# Substitutions in a nanobody against UPF0235 protein A2W00_00375

The target is UPF0235 protein A2W00_00375, from unclassified Candidatus Eisenbacteria.

Target sequence: MSARIAVRVHPGARRAGLQGWRDDGALRIAVAAPPEGGRANRALLELLSDVLGVRRSALTLVRGASARDKVVDVRGLEAAELRRRIAVALREQEGGASD

Starting nanobody, numbered sequentially: QVQLQESGGGLVQAGGSLRLSCAASGNIVSIMFMGWYRQAPGKEREFVASIFRGGLIDYADSVKGRFTISRDNAKNTVYLQMNSLKPEDTAVYYCAVSVRLAGRPYEYELYWGQGTQVTVSS

Folding the sequences together gives this model.
């Protein structure tokens, strides 16, 4: 089983992290890697691996390799659990920032 | 706060070797990637080599077989061994690292070194 998540990526950011949901349901993500050579895509998937608590091999970029709007397939999670883990990560970022 | 200490640059004759190093220090919890970029006069900064956590290594085509990137995780240090140097390798070489600091879950920052000059004479 797998679930997909739409993301809007801001490459080359000085500070990476989750930036919240867009109105269209996509997750906004900044990545701290230069964009060329697929390095921003690789950084995105490594960040999502941390956020979702899954192995990097469970993540596949299935759309948007050259675009800021991307779709990532996540093997081994159902959609509800994927969303729950993102909600937890967003709250942890907020709590960590105030700490 | 992260500081990058680059070293190992200099002047060398064509065919020679240099080894660059870049040590990252600060309140670092995790390193996502470390890499090397270079910029020659009048040109844009270009990718040279990178190593991601998990050990995935990439090289620019122009340096494959001549340059080797490696990392010492205990010292948060990345190295670039540059062999068979050519005048075309002359550039300022920049270390780039993406790190997560304590107290910031899921947030990585990109830091650039100040650069080290490599000059290869013919």
């Amino acid at each position: 089983m797998s679930a997909r998540i739409a993301v809007r990526v801001h490459p080359g950011a000085r500070r990476a992290g989750l930036q919240g949901w867009r109105d269209d349901g996509a997750l906004r993500i900044a990545v701290a890697a230069p964009p060329e050579g697929g390095r921003a895509n690789r950084a995105l998937l490594e960040l999502l691996s941390d956020v979702l608590g899954v192995r990097r091999s469970a993540l596949t970029l299935v759309r948007g390799a050259s675009a800021r709007d991307k779709v990532v397939d996540v093997r081994g999670l159902e959609a509800a659990e994927l969303r729950r883990r993102i909600a937890v990560a967003l709250r942890e970022q907020e709590g960590g920032a105030s700490d | 706060q992260v500081q990058l200490q680059e070293s190992g640059g200099g002047l060398v004759q064509a065919g020679g070797s240099l080894r660059l190093s870049c040590a990252a220090s600060g309140n670092i919890v995790s390193i996502m990637f470390m890499g090397w970029y270079r910029q020659a006069p009048g040109k844009e900064r270009e990718f040279v080599a990178s190593i991601f956590r998990g050990g995935l290594i990439d090289y620019a085509d122009s340096v494959k077989g001549r340059f080797t990137i490696s990392r010492d995780n205990a010292k948060n240090t990345v190295y670039l061994q540059m062999n068979s140097l050519k005048p075309e390798d002359t550039a300022v070489y920049y270390c780039a690292v993406s790190v997560r600091l304590a107290g910031r879950p899921y947030e990585y920052e990109l830091y650039w070194g100040q650069g080290t000059q490599v000059t290869v004479s013919s």

All structures, and every gain or loss in binding, are computed rather than measured.

## Round 1: Gly103→Met + Tyr108→Asn

Problem: What happens when CDR3 trades glycine for methionine and tyrosine for asparagine?

Solution: The variant is expected to be a much weaker binder. Gly103 only grazes the target, whereas Tyr108 rests against target Leu47 and hydrogen-bonds to Asp50 and, backbone to backbone, Ala16. The variant cannot be placed reliably, so its contacts are unknown. The starting nanobody remains the parent sequence until a variant improves on it.

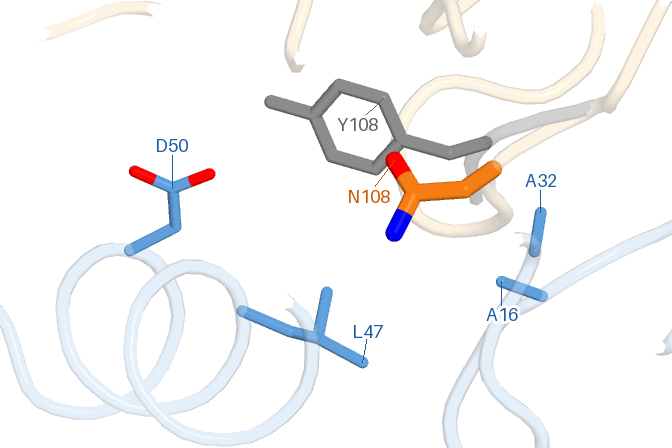
Tyr108→Asn laid onto the parent's pose, with the old side chain gray, the new one orange, and target Ala16, Leu47 and Asp50 blue. Throughout, dashed lines are the polar contacts of just the one model drawn; the text counts only contacts that most of the models share.

## Round 2: Phe33→Leu + Pro105→Arg + Tyr106→Gly

Problem: How do these CDR1 and CDR3 substitutions fare?

Solution: They are predicted to diminish binding, with no dependable pose. In the parent, Phe33 contacts target Ala33 and Pro34, Pro105 meets target Glu92, and Tyr106 spans target helix residues including Val51 and Glu92. Removing two aromatic rings plausibly costs packing.

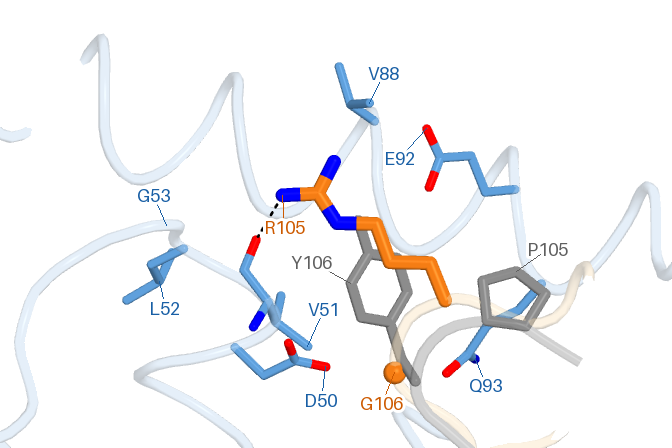
Pro105→Arg + Tyr106→Gly near target Asp50, Val51 and Glu92.

## Round 3: Gly54→Asp + Glu107→Ile

Problem: What if CDR2 gains an acid and CDR3 loses one?

Solution: This is expected to be a much stronger binder, and it becomes the parent sequence. Ile107 keeps glutamate's contact with target Gln93 and adds Arg15, perhaps suiting their hydrocarbon stems. Asp54 newly touches target Glu46 despite their like charges, while framework contacts with target Pro34 disappear. Neither substitution can be credited alone.

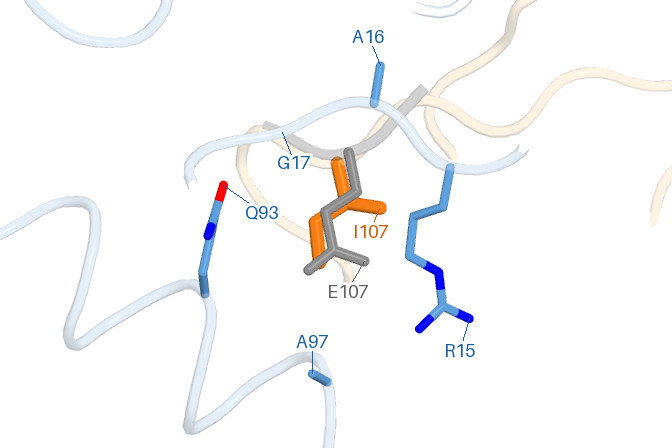
Glu107→Ile beside target Arg15 and Gln93.

## Round 4: Ser98→Asn

Problem: Does an amide at this CDR3 position matter?

Solution: It is predicted to boost binding and is kept. Serine scarcely reaches target Ala32, while asparagine packs against it, probably thanks to its extra length.

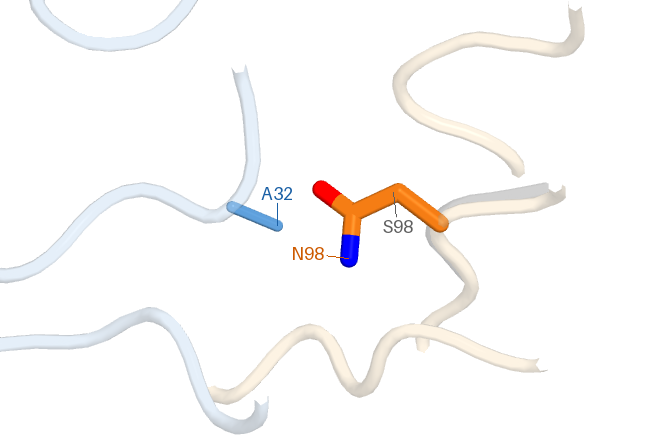
Ser98→Asn beside target Ala32.

## Round 5: Phe52→His + Ile107→Leu

Problem: How do similar-sized replacements in CDR2 and CDR3 behave?

Solution: A much weaker binder is expected, and its placement is uncertain. Phe52 lies against target Arg39, Arg42 and Ala43, where histidine may be too polar. Leucine's different branching might also disturb the fit against target Arg15 and Gln93.

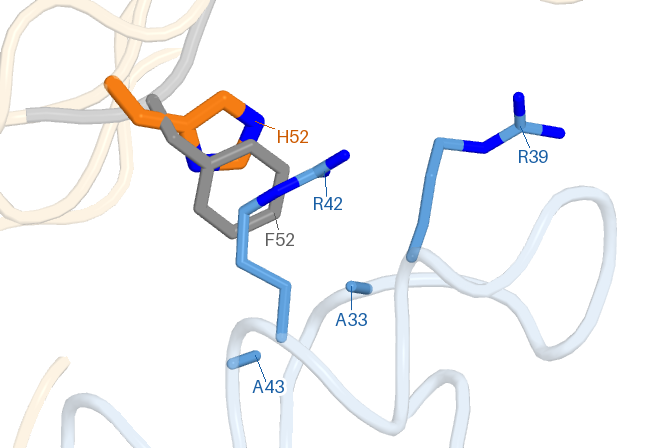
Phe52→His near target Arg39, Arg42 and Ala43.

## Round 6: Arg53→Lys + Tyr108→Val

Problem: What about lysine in CDR2 with valine in CDR3?

Solution: The pair is predicted to diminish binding sharply, leaving no trustworthy pose. Arg53 forms salt bridges with target Glu46 and Asp50, which lysine may struggle to span. Valine lacks the hydroxyl that Tyr108 offers target Asp50.

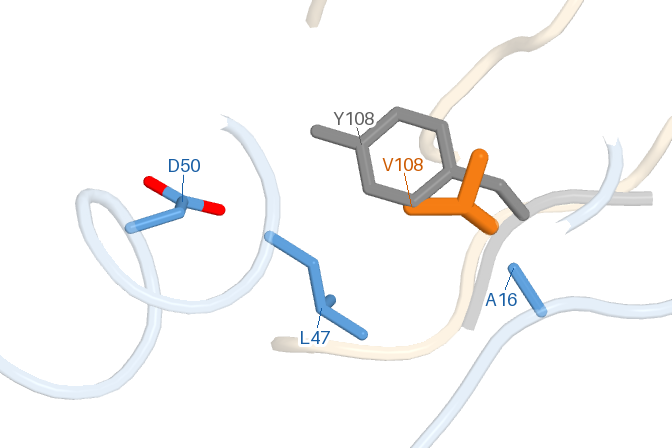
Tyr108→Val near target Ala16, Leu47 and Asp50.

## Round 7: Gly103→Leu + Tyr108→Val

Problem: And if that valine accompanies a CDR3 leucine?

Solution: Again a much weaker binder is expected, without a settled pose. Gly103 merely brushes target Gly96, so suspicion falls on losing Tyr108, although the loop may also need glycine's flexibility.

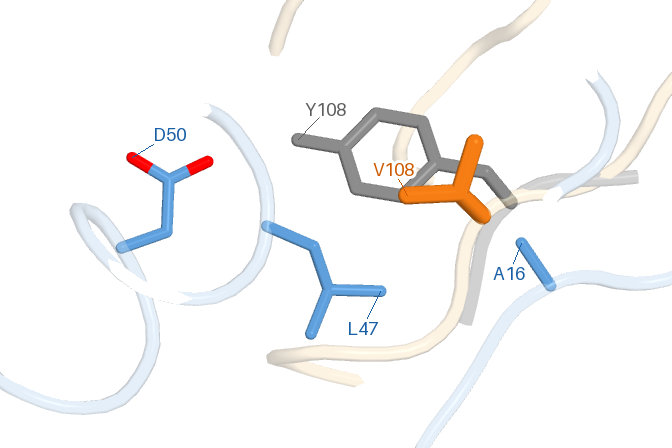
Tyr108→Val with target Ala16, Leu47 and Asp50.

## Round 8: Asp58→Ser + Leu110→Asp

Problem: What follows from moving a negative charge from CDR2 to CDR3?

Solution: Binding is predicted to diminish greatly, and the new contacts are unresolved. Asp58 pairs with target Arg39, while Leu110 packs against target Arg14 and Ala32 and shares a backbone hydrogen bond with that arginine. Burying a carboxylate in leucine's place may be costly.

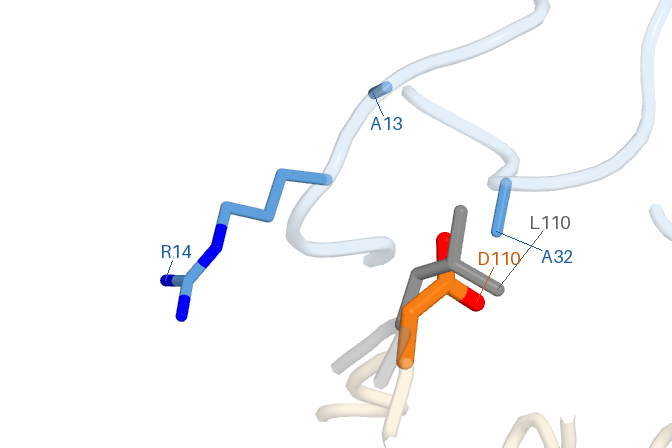
Leu110→Asp near target Arg14 and Ala32.

## Round 9: Met32→Val + Glu109→Pro + Leu110→Ser

Problem: How do smaller residues in CDR1 and CDR3 fare?

Solution: This variant is expected to be a far weaker binder and cannot be positioned confidently. It endangers Met32's packing against target Glu46 and Leu47, Glu109's salt bridge to target Arg15, and Leu110's contacts all at once.

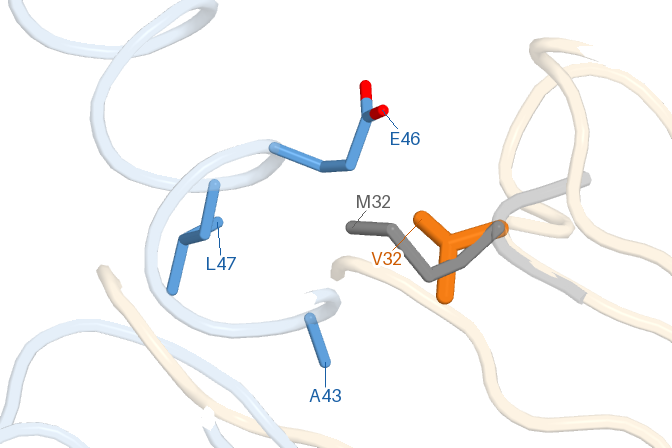
Met32→Val laid onto the parent's pose, near target Ala43, Glu46 and Leu47.

## Round 10: Met32→Ile

Problem: What does exchanging one hydrophobic CDR1 residue for another do?

Solution: It is predicted to diminish binding greatly. Isoleucine touches target Ala43 and Glu46 but loses methionine's contact with Leu47, and binder Phe33 and Asn98 lose packing too. The site seems to prefer a long, unbranched chain.

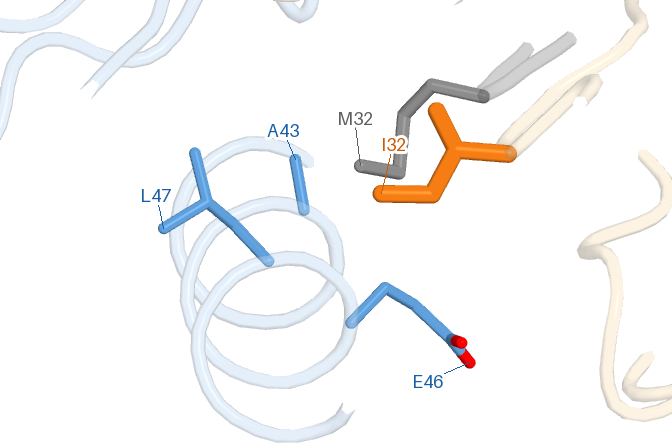
Met32→Ile beside target Ala43, Glu46 and Leu47.

## Round 11: Tyr108→Arg

Problem: How does arginine compare with this CDR3 tyrosine?

Solution: It is expected to make a much weaker binder, with no reliable pose. Arginine could in principle pair with target Asp50, so this lone substitution suggests that the ring's fit against target Leu47 matters.

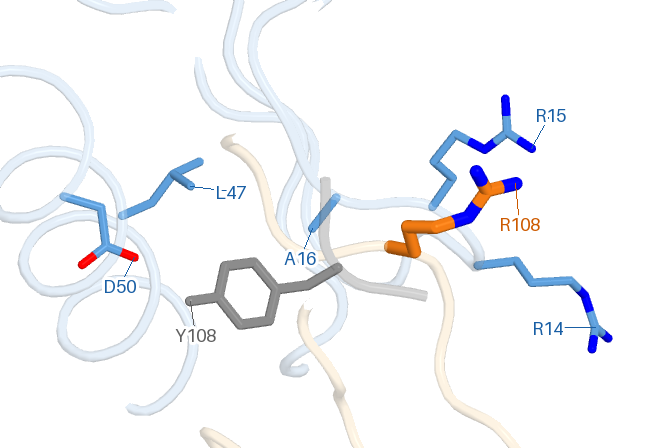
Tyr108→Arg laid onto the parent's pose, near target Arg15, Leu47 and Asp50.

## Round 12: Leu56→Gln + Tyr108→Leu

Problem: What if CDR2 loses a leucine and CDR3 gains one?

Solution: Predicted binding diminishes steeply, and no clear arrangement emerges. Glutamine may weaken Leu56's packing against target Arg42. Leucine at 108 is hydrophobic, but its side chain cannot hydrogen-bond to target Asp50.

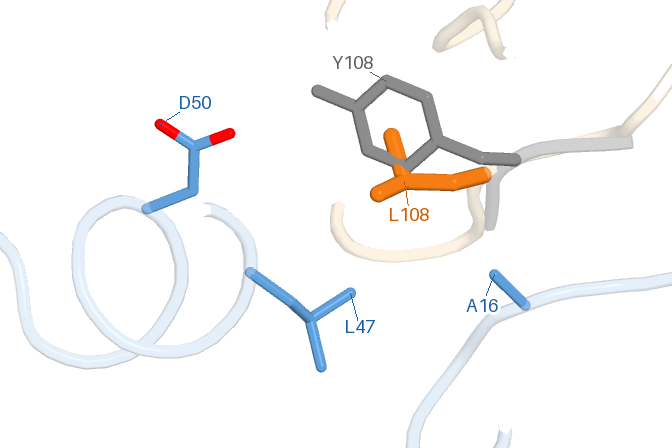
Tyr108→Leu near target Ala16, Leu47 and Asp50.

## Round 13: Leu56→Tyr + Asp58→Ser

Problem: What do two hydroxyl-bearing residues do in CDR2?

Solution: They are predicted to boost binding and join the parent sequence. Tyr56 retains packing against target Arg42 and adds a hydrogen bond to the target's Gly37 backbone. Ser58 touches target Arg39 without the former salt bridge, which hints that Leu110→Asp is the larger liability in round 8. Binder Asn98 and Leu110 lose their packing against target Ala32.

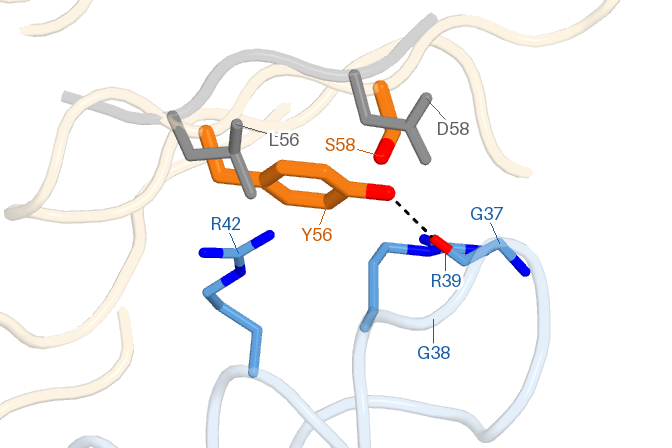
Leu56→Tyr + Asp58→Ser beside target Gly37, Arg39 and Arg42.

## Round 14: Tyr106→Val

Problem: What happens when this CDR3 ring becomes a short branch?

Solution: The result is expected to be a weaker binder. Valine still meets target Asp50 and Val51 but loses Ala89, Gln93 and Glu92, including the hydrogen bond. It appears too short to span both patches.

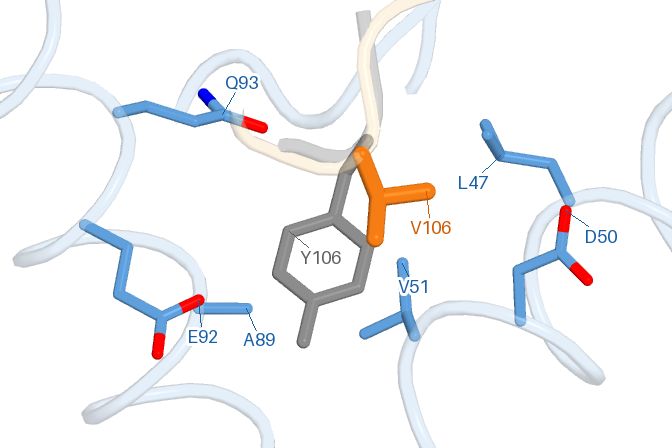
Tyr106→Val among target Asp50, Val51, Ala89 and Glu92.

## Round 15: Arg104→Gln + Leu110→Tyr

Problem: How does CDR3 respond to one less charge and one more ring?

Solution: The combination is predicted to diminish binding severely. Gln104 removes a like charge near target Arg15, but Tyr110 touches target Ala32 and loses leucine's backbone hydrogen bonds to target Arg14. That loss may outweigh any electrostatic relief.

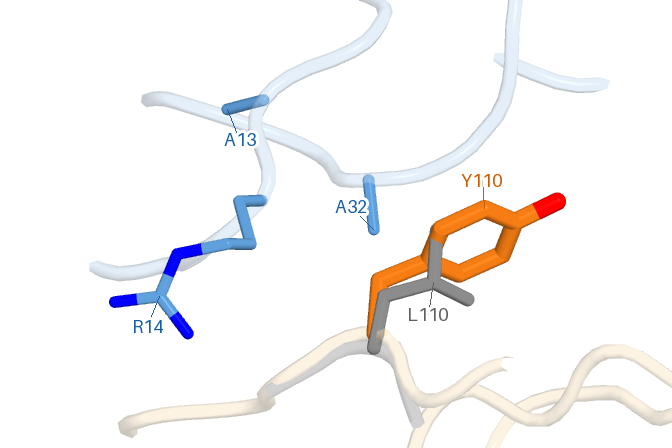
Leu110→Tyr beside target Arg14 and Ala32.

## Round 16: Phe52→Glu + Leu110→Tyr

Problem: What if that tyrosine comes with a CDR2 acid?

Solution: A far weaker binder is expected. Glu52 forms salt bridges with target Arg39 and Arg42 but gives up phenylalanine's packing against Arg42 and Ala43. Tyr110 again loses the bonds to target Arg14, so glutamate's own effect is unclear.

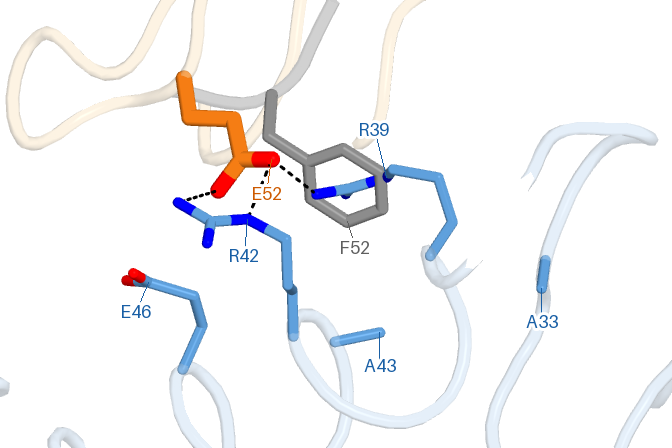
Phe52→Glu beside target Arg39, Arg42 and Ala43.

## Round 17: Ile107→Thr + Glu109→Pro

Problem: How do threonine and proline fare in CDR3?

Solution: They are predicted to diminish binding greatly. Thr107 keeps target Arg15 but loses Gln93, and Pro109 forfeits the salt bridge to target Arg15. Binder Met32 also slips off target Leu47, and new packing elsewhere apparently cannot compensate.

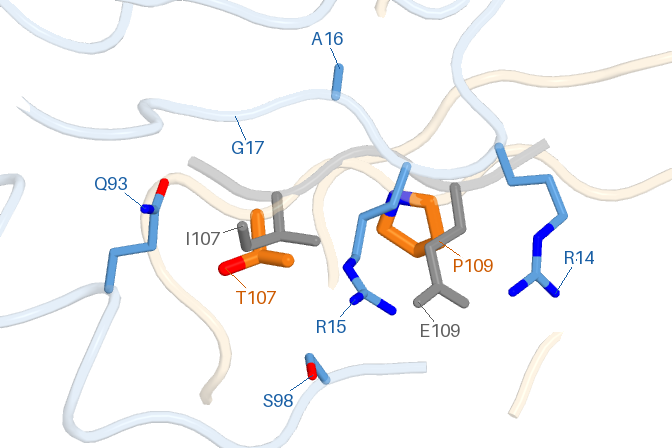
Ile107→Thr + Glu109→Pro near target Arg14, Arg15 and Gln93.

## Round 18: Ser50→Tyr + Glu109→Gln

Problem: What comes of enlarging a CDR2 residue and neutralizing a CDR3 acid?

Solution: The variant is expected to be a much weaker binder. Ser50 barely reaches target Arg39, whereas Tyr50 contacts target Pro34. Gln109 touches target Arg14 and Arg15 but forms no salt bridge, which, with round 17, suggests that the charge matters.

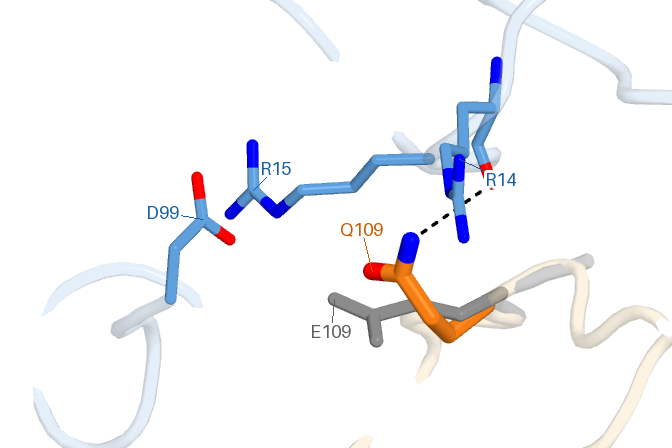
Glu109→Gln beside target Arg14 and Arg15.

## Round 19: Ser30→Asp + Tyr56→Arg + Val99→Ala

Problem: What does one substitution in each CDR do?

Solution: The trio is predicted to boost binding and is carried forward. Position 30, previously out of contact, now puts an acid near target Asp50. Arg56 packs against the like-charged target Arg42 without tyrosine's bond to Gly37, and position 99 has no steady contact before or after. These contacts do not explain the gain.

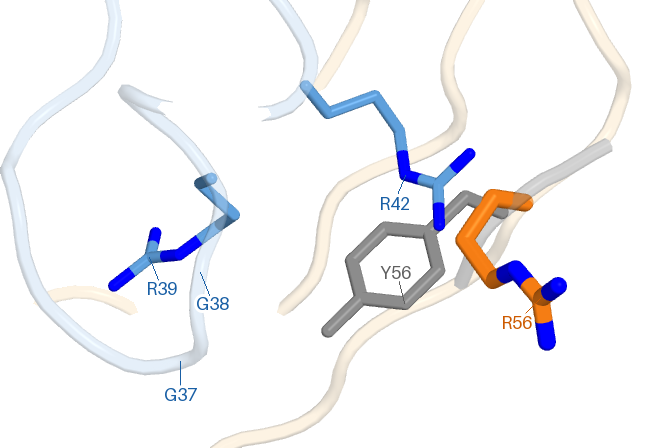
Tyr56→Arg near target Gly37, Arg39 and Arg42.

## The resulting design

The best design, from round 19, carries Ser30→Asp + Gly54→Asp + Leu56→Arg + Asp58→Ser + Ser98→Asn + Val99→Ala + Glu107→Ile. It is expected to be a much stronger binder than the starting nanobody. Its confidently modelled interface includes a salt bridge from Asp54 to target Arg42.

Final sequence: QVQLQESGGGLVQAGGSLRLSCAASGNIVDIMFMGWYRQAPGKEREFVASIFRDGRISYADSVKGRFTISRDNAKNTVYLQMNSLKPEDTAVYYCAVNARLAGRPYIYELYWGQGTQVTVSS

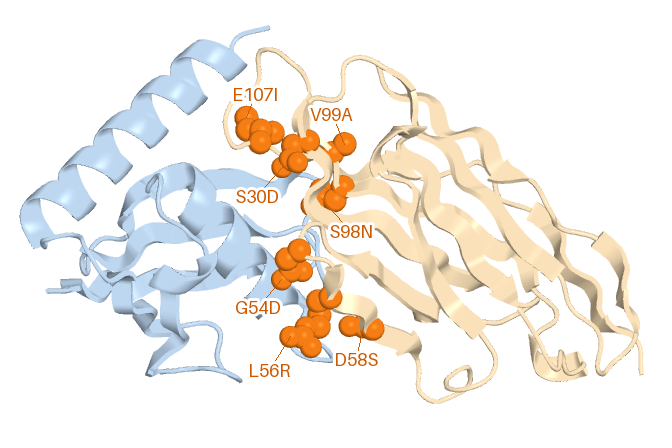
The final complex, with the target pale blue, the binder pale orange and side chains that differ from the start as orange spheres.

## What this target wants from a binder

In CDR3, the predictions favor tyrosines at 106 and 108, which combine packing against the target's helices with hydrogen bonds to its Glu92 and Asp50. They also favor asparagine at 98 and, judging from combined substitutions, isoleucine at 107, an acid at 109 facing target Arg15, and leucine at 110 with its backbone bonded to target Arg14.

Elsewhere they favor flexible Met32 reaching target Leu47 and, less certainly, aromatic Phe52 against target Arg39 and Arg42, with Arg53 bridging target Glu46 and Asp50. Binder positions 56 and 58 appear more tolerant. The predictions argue against branching at 32, replacing either tyrosine, or sacrificing packing and backbone hydrogen bonds for a seemingly better charge match.